Client: The target is a bacterial HD domain-containing protein.

Target sequence: MVIKPIHQKIFEKAKPFLRTRKNLIHTRVALRFALKLLQHETSDEEVVIPAILLHDVGWNAVPKNLHLTAFGPNPSNPELTRVHEVEGAKITKHILEAVHYPPKKVEEICRIIRGHDSRKRPISFNDRIVKDADKLWRYSRKGVAIETDRFNISRQEFLTYLEGKIDQWFLTATAKKMARQEISERNNPLP

Starting binder: MTLQEALQEDLAEELAHRIIRENKAPGRPTAGSRRAYERKLEELGRLYLRDPAAYEREIEAYIRS

Backbone model:
């Protein structure tokens, strides 16, 4: 599996905005899920991959101590999710234009990012994949470890919460299957 | 580390976990599963050095699964 040079270049430009180890882990894990989804769903990787690499760059505009108040099971400042989406779309436009990305794809990627958390209805087949991959990351081994620590929630409580969200959250049948498989693996971990 | 390298590292870890899980008896993890996982990672590393095309086929099969 080979990452295209243009996608590597986009990631290098995104990296300063993703800065923390946890943000980079999130991006990598979401990308892994997106790559698997692309094998089974109608979509354009030239939209999906940049959108995944860039979707969280806007958190750079939100003070770090407020990030966890914006999301999770019971967010106290959910409006900050909108801030990161709007700022993320602006940063995305500048990065993609700097690498001369096709203008129609830039437009769609920015729209996807501008609503990637807050807009529930997808705007395209590509947006379905981005939304699903972004939520699937929470189900991963690394995602469960990070999120349980972040929100001071027990592993079992979090897995029950995640399992209960599968039918509500996921837009593709492939993502629902992948989420169920991740829950199964989390309930039977290797030591 | 490049995006390619980081993604390959993550995929190798997930593949090793998948293989160990598929090889164990149904139910709960047994004693030694961590050692089995570590050995599988070492085997994948040796495979990459010995036959990188075979390694990539394993990774591609995981992505397609």
């Amino acid at each position: 599996m080979v990452i295209k040079p243009i996608h590597q270049k986009i990631f290098e430009k995104a990296k300063p905005f993703l800065r923390t180890r946890k943000n980079l882990i999130h991006t990598r894990v979401a990308l892994r899920f997106a790559l698997k989804l692309l094998q089974h769903e109608t979509s354009d990787e030239e939209v999906v991959i940049p959108a995944i690499l860039l979707h969280d760059v806007g958190w750079n505009a939100v003070p770090k101590n407020l990030h966890l108040t914006a999301f999770g099971p019971n967010p106290s400042n959910p409006e900050l999710t909108r801030v990161h989406e709007v700022e993320g779309a602006k940063i995305t436009k500048h990065i993609l234009e700097a690498v001369h990305y096709p203008p129609k794809k830039v437009e769609e990627i920015c729209r996807i990012i501008r609503g990637h958390d807050s807009r529930k209805r997808p705007i395209s087949f590509n947006d379905r994949i981005v939304k699903d991959a972004d939520k699937l990351w929470r189900y991963s081994r690394k995602g469960v470890a990070i999120e349980t620590d972040r929100f001071n929630i027990s592993r079992q409580e979090f897995l029950t919460y995640l399992e209960g969200k599968i039918d509500q959250w996921f837009l593709t049948a492939t993502a629902k299957k992948m989420a169920r498989q991740e829950i199964s693996e989390r309930n039977n971990p290797l030591p | 580390m490049t995006l390619q390298e980081a993604l390959q590292e993550d995929l190798a870890e997930e593949l090793a976990h998948r293989i160990i899980r598929e090889n164990k008896a149904p139910g709960r993890p047994t004693a030694g599963s961590r050692r089995a996982y570590e050995r599988k990672l070492e085997e994948l590393g040796r495979l990459y050095l010995r036959d990188p095309a075979a390694y990539e086929r394993e990774i591609e099969a995981y992505i397609r699964s």

Consultant: All structures and binding outcomes here are computed predictions, with no experiments behind them.

Client: The first step changes the binder's D to L at position 10 and I to R at position 63. Agree or disagree: this makes a better binder?

Consultant: Disagree; it is predicted to bind far worse. D10 forms salt bridges with target R32 and K142, and I63 rests against target M1, L35 and Q39. The variant cannot be placed reliably, perhaps because removing an acid and adding a base ill suits a positively charged site.

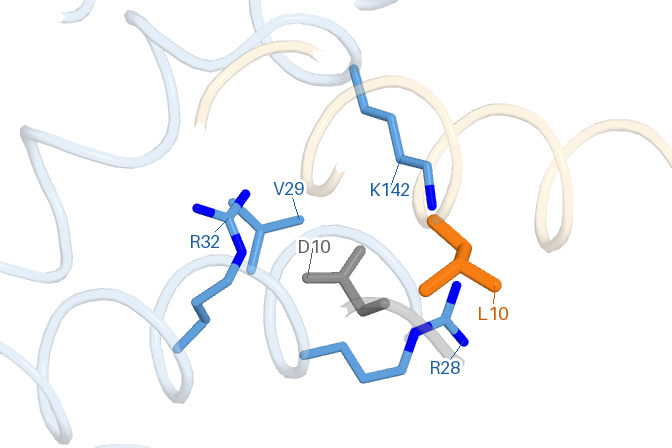
D to L at position 10, overlaid on the earlier pose, with the old side chain gray, the new one orange, and target R28, V29, R32 and K142 blue. Dashes in these pictures mark polar contacts in a single prediction; only those that persist from model to model count as bonds in the text.

Client: Does E to H at position 14, with R to E at position 28, sacrifice binding strength?

Consultant: Yes, predicted strength falls sharply. Binder E14 pairs with target R32 and R141, while the binder's own R28, in a loop, has no lasting contact. No dependable pose emerges; a mostly neutral histidine probably cannot replace those salt bridges.

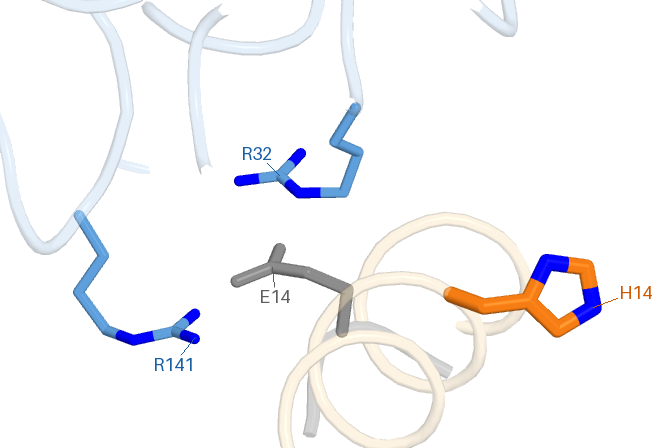
E to H at position 14, overlaid on the earlier pose beside target R32 and R141.

Client: How do you rate E to F at position 14 with R to P at position 64?

Consultant: Very harmful, the predictions say. The acid facing target R32 and R141 goes again, along with R64, which touches target Q39 and hydrogen-bonds to H40 through its backbone. Proline may also disturb the third helix's end, but the variant's placement is too uncertain to divide the blame.

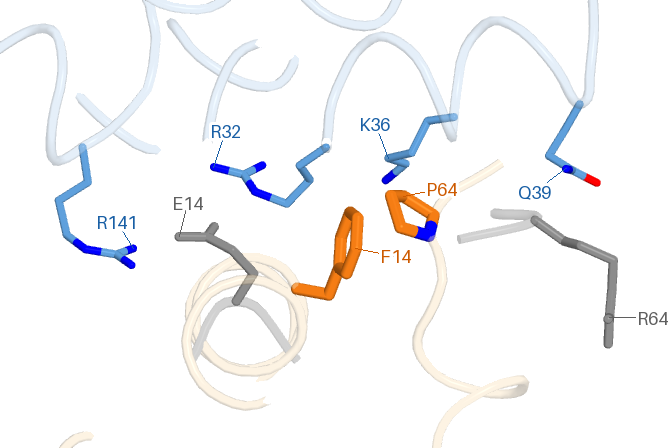
E to F at position 14 and R to P at position 64, overlaid on the earlier pose near target R32, K36, Q39 and R141.

Client: Would A to F at position 6, with D to E at position 10, be preferred over the starting design?

Consultant: Yes, it is predicted to bind better. On the first helix, A6 touches only target R28, whereas F6 also reaches F11, L24 and T27. E10 keeps the salt bridges to target R32 and K142 and adds R28. Longer reach may help at either position, and both mutations carry forward.

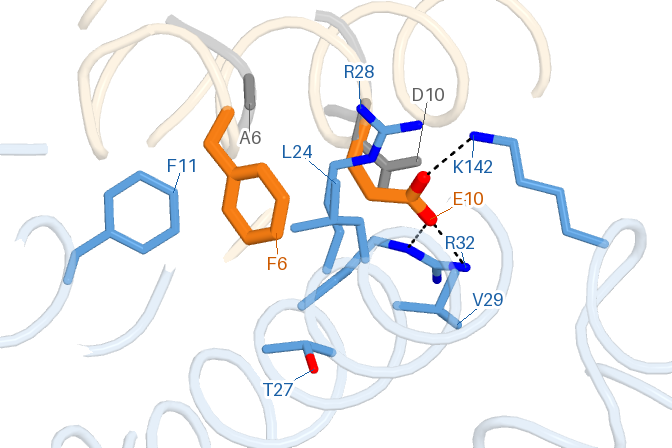
A to F at position 6 and D to E at position 10, among target F11, L24, T27, R28, V29, R32 and K142.

Client: Take H to S at position 17 and Y to D at position 62. Agree or disagree: this beats the best design so far?

Consultant: Disagree; modelled binding is far worse. H17 packs against and hydrogen-bonds to target R141, and Y62 does likewise with target R32 and K36. The smaller replacements may leave those long side chains unsupported, though there is no trustworthy pose to inspect.

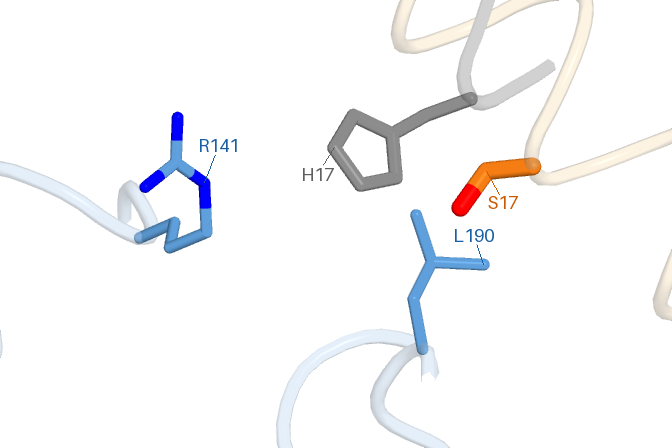
H to S at position 17, near target R141 and L190.

Client: Does L to M at position 11, with A to E at position 53, cost binding strength?

Consultant: Yes, a great deal in the prediction. L11 touches target M1 and R32, while M11 keeps only R32. Position 53 has no stable contact either way. Binder Y62 and S65 lose hydrogen bonds to target K36, but these modest changes don't fully explain the drop.

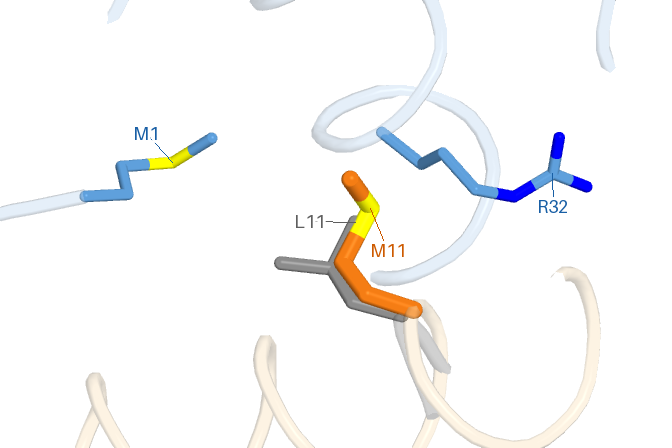
L to M at position 11, beside target M1 and R32.

Client: Rate E to I at position 10 together with L to V at position 11.

Consultant: Most likely very harmful to predicted binding. Isoleucine cannot make E10's salt bridges to target R28, R32 and K142, and valine shortens the side chain facing target M1 and R32. Both branch near the backbone, which helices tend to dislike. With no reliable pose, these reasons remain inferences.

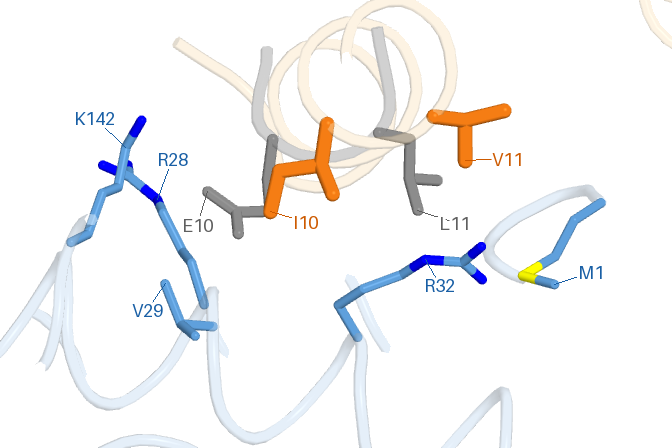
E to I at position 10 and L to V at position 11, with target M1, R28, V29, R32 and K142.

Client: Would you prefer E to G at position 9, with E to P at position 56, over the best design so far?

Consultant: No, the existing design is expected to bind far better. E9 pairs with target R28, and E56 hydrogen-bonds to the backbone of target M1. The variant finds no convincing placement; besides removing those side chains, glycine and proline may destabilize the first and third helices.

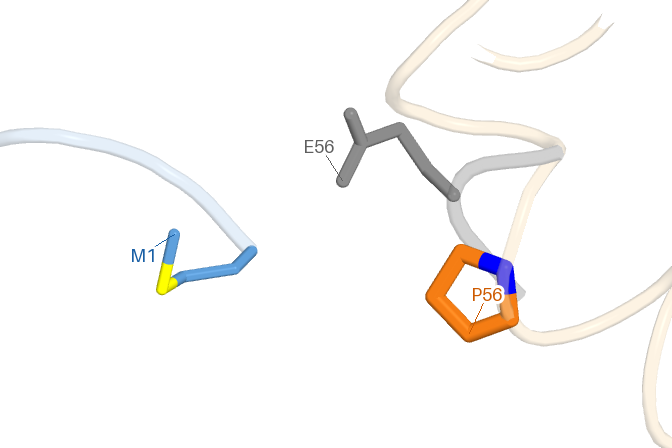
E to P at position 56, overlaid on the earlier pose near target M1.

Client: Take L to Q at position 11 and A to P at position 25. Agree or disagree: this makes a better binder?

Consultant: Agree, it is predicted to bind better, so both mutations stay. Q11 gives up leucine's contacts with target M1 and R32, while loop position 25, previously without a steady partner, grazes target P191. The binder shifts, bringing its L7 against target I3 and its I20 and K24 against P191. That repositioning may matter more than either new side chain's contacts.

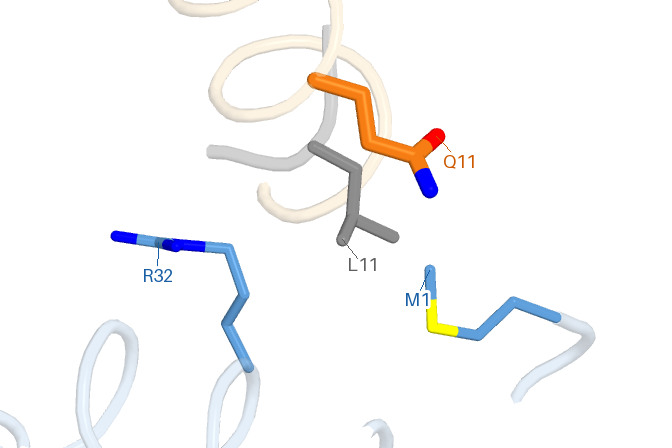
L to Q at position 11, with target M1 and R32.

Client: Does L to K at position 3, with E to R at position 14, sacrifice strength?

Consultant: Yes, the computed loss is large. L3 nestles among target I3, F11, L31 and L53. In a shifted pose, K3 instead meets target L35 and E45, and R14 pairs with target E182 and E185 rather than R141, close to positive K36 and R186. The new salt bridges apparently cannot repay the lost hydrophobic packing and original pairing.

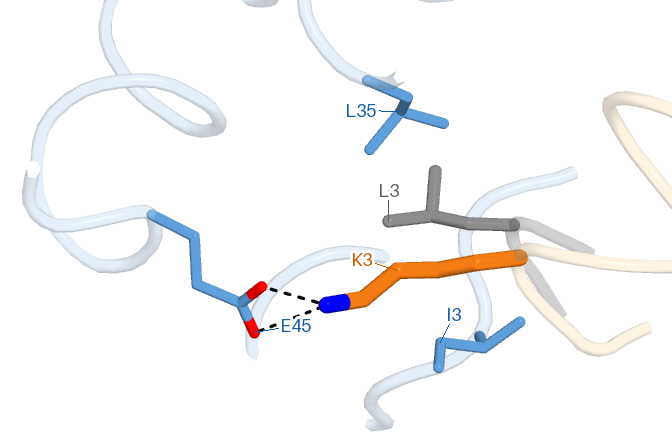
L to K at position 3, with the old binder overlaid on the new pose near target I3, L35 and E45.

Client: How do you rate P to A at position 25 with Y to F at position 37?

Consultant: Most likely neutral for predicted binding, so neither is kept. Either residue at 25 just brushes target P191. On the second helix, F37 lies against target L190 and P191 as tyrosine does, suggesting that the hydroxyl is dispensable.

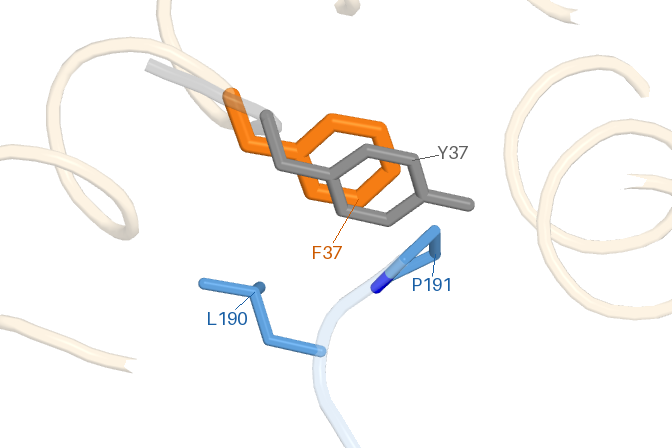
Y to F at position 37, beside target L190 and P191.

Client: Would F to M at position 6, with I to V at position 20, be preferred?

Consultant: No; neither design is predicted to bind better, and the best design so far stands. F6 now leans on target R28, and M6 touches both R28 and F11. V20 retains isoleucine's contact with target P191. Both positions seem to tolerate another nonpolar side chain.

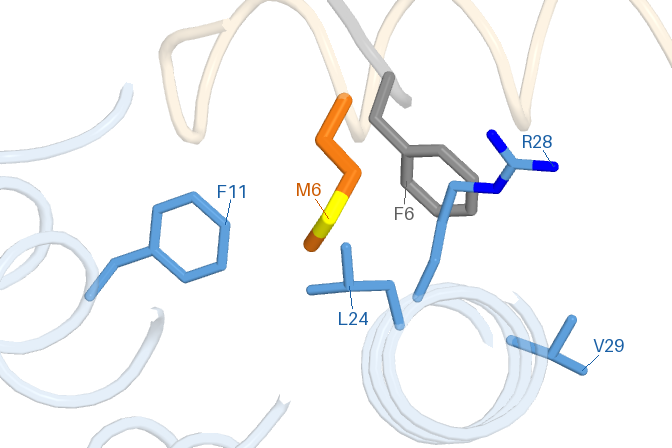
F to M at position 6, among target F11, L24, R28 and V29.

Client: This step has Q to M at position 8 and S to Q at position 33. Agree or disagree: it beats the best design so far?

Consultant: Agree, modelled binding improves, and both carry forward. Position 8 has no persistent contact before or after, and Q33 loses serine's faint touch on target L190. Binder F6 gains target V29, but the contacts leave the improvement largely unexplained.

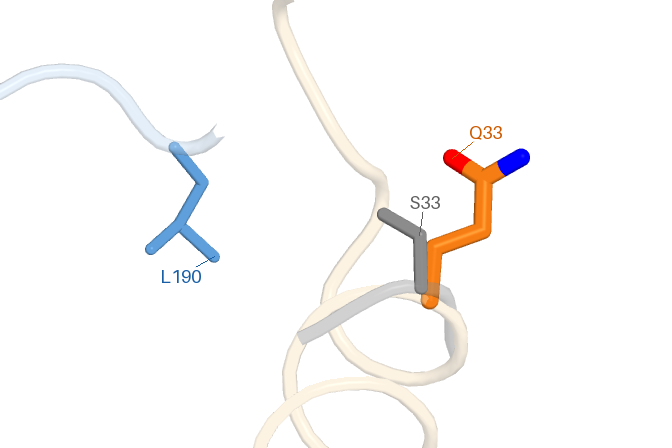
S to Q at position 33, near target L190.

Client: Does Q to E at position 4, with H to G at position 17, give up binding strength?

Consultant: Yes, predicted binding is weaker. Q4 hydrogen-bonds to the backbone of target M1 and I3, whereas E4 only skims target Q8, plausibly because glutamate lacks the amide's hydrogen-bond donor. G17 loses histidine's packing against target R141. Either loss could contribute.

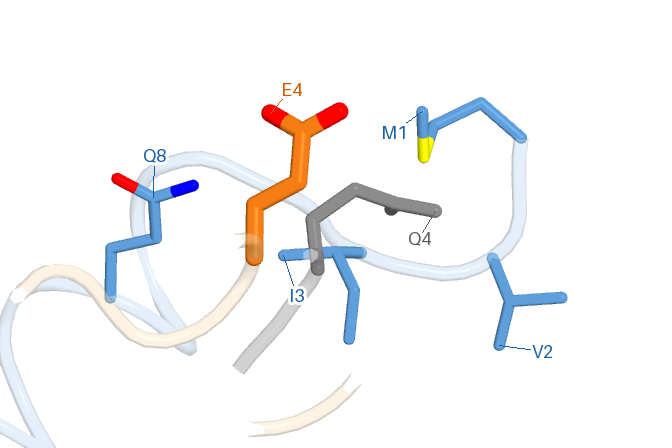
Q to E at position 4, with target M1, V2, I3 and Q8.

Client: Rate Q to F at position 4 with E to D at position 10.

Consultant: Very harmful, going by the prediction. F4 loses glutamine's hydrogen bonds to the target backbone and hardly reaches target Q8. The pose shifts, and D10 keeps its salt bridge to target R32 but loses K142. Aspartate does reach K142 in the starting design, so shortness alone probably isn't the explanation.

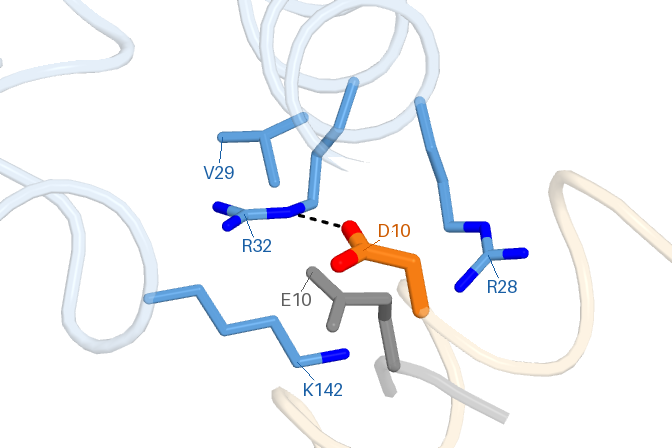
E to D at position 10, with target R28, V29, R32 and K142.

Client: Which design comes out best overall?

Consultant: The one carrying F6, M8, E10, Q11, P25 and Q33. It has a confidently modelled interface and is predicted to bind far better than the start.

Its sequence: MTLQEFLMEEQAEELAHRIIRENKPPGRPTAGQRRAYERKLEELGRLYLRDPAAYEREIEAYIRS

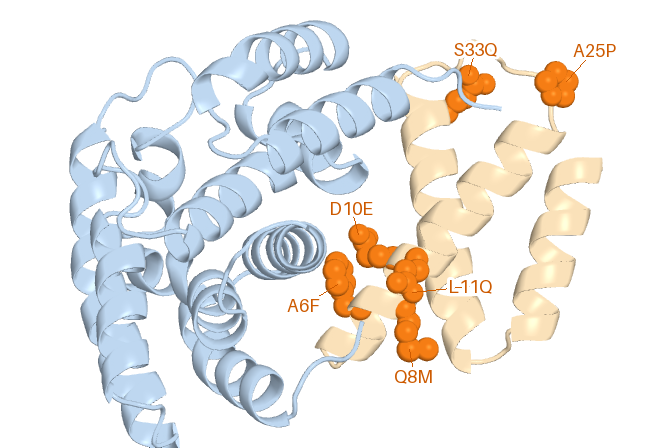
The whole final complex, with the target pale blue, the binder pale orange, and side chains that differ from the start as orange spheres.

Client: What does this target want from a binder?

Consultant: The predictions favor a first helix that combines nonpolar packing with acids. Leucines at binder positions 3 and 7 cover the patch around target I3, F11, L31 and L35, and phenylalanine or methionine at 6 rests on target R28. Glutamine at 4 holds the target's N-terminal backbone. Binder E10, E13 and E14 meet the basic cluster of target R32, K142 and R141, with binder H17 also against R141. Farther along, binder R21 pairs with target E185, while a nonpolar residue at 20 and an aromatic ring at 37 cover the stretch around target L190 and P191.

The predictions disfavor charge at binder position 3, replacing the amide at 4, removing the acids at 10 or 14, shrinking 17, and putting glycine or proline into helices. Because the mutations come in pairs, each of these preferences is an inference.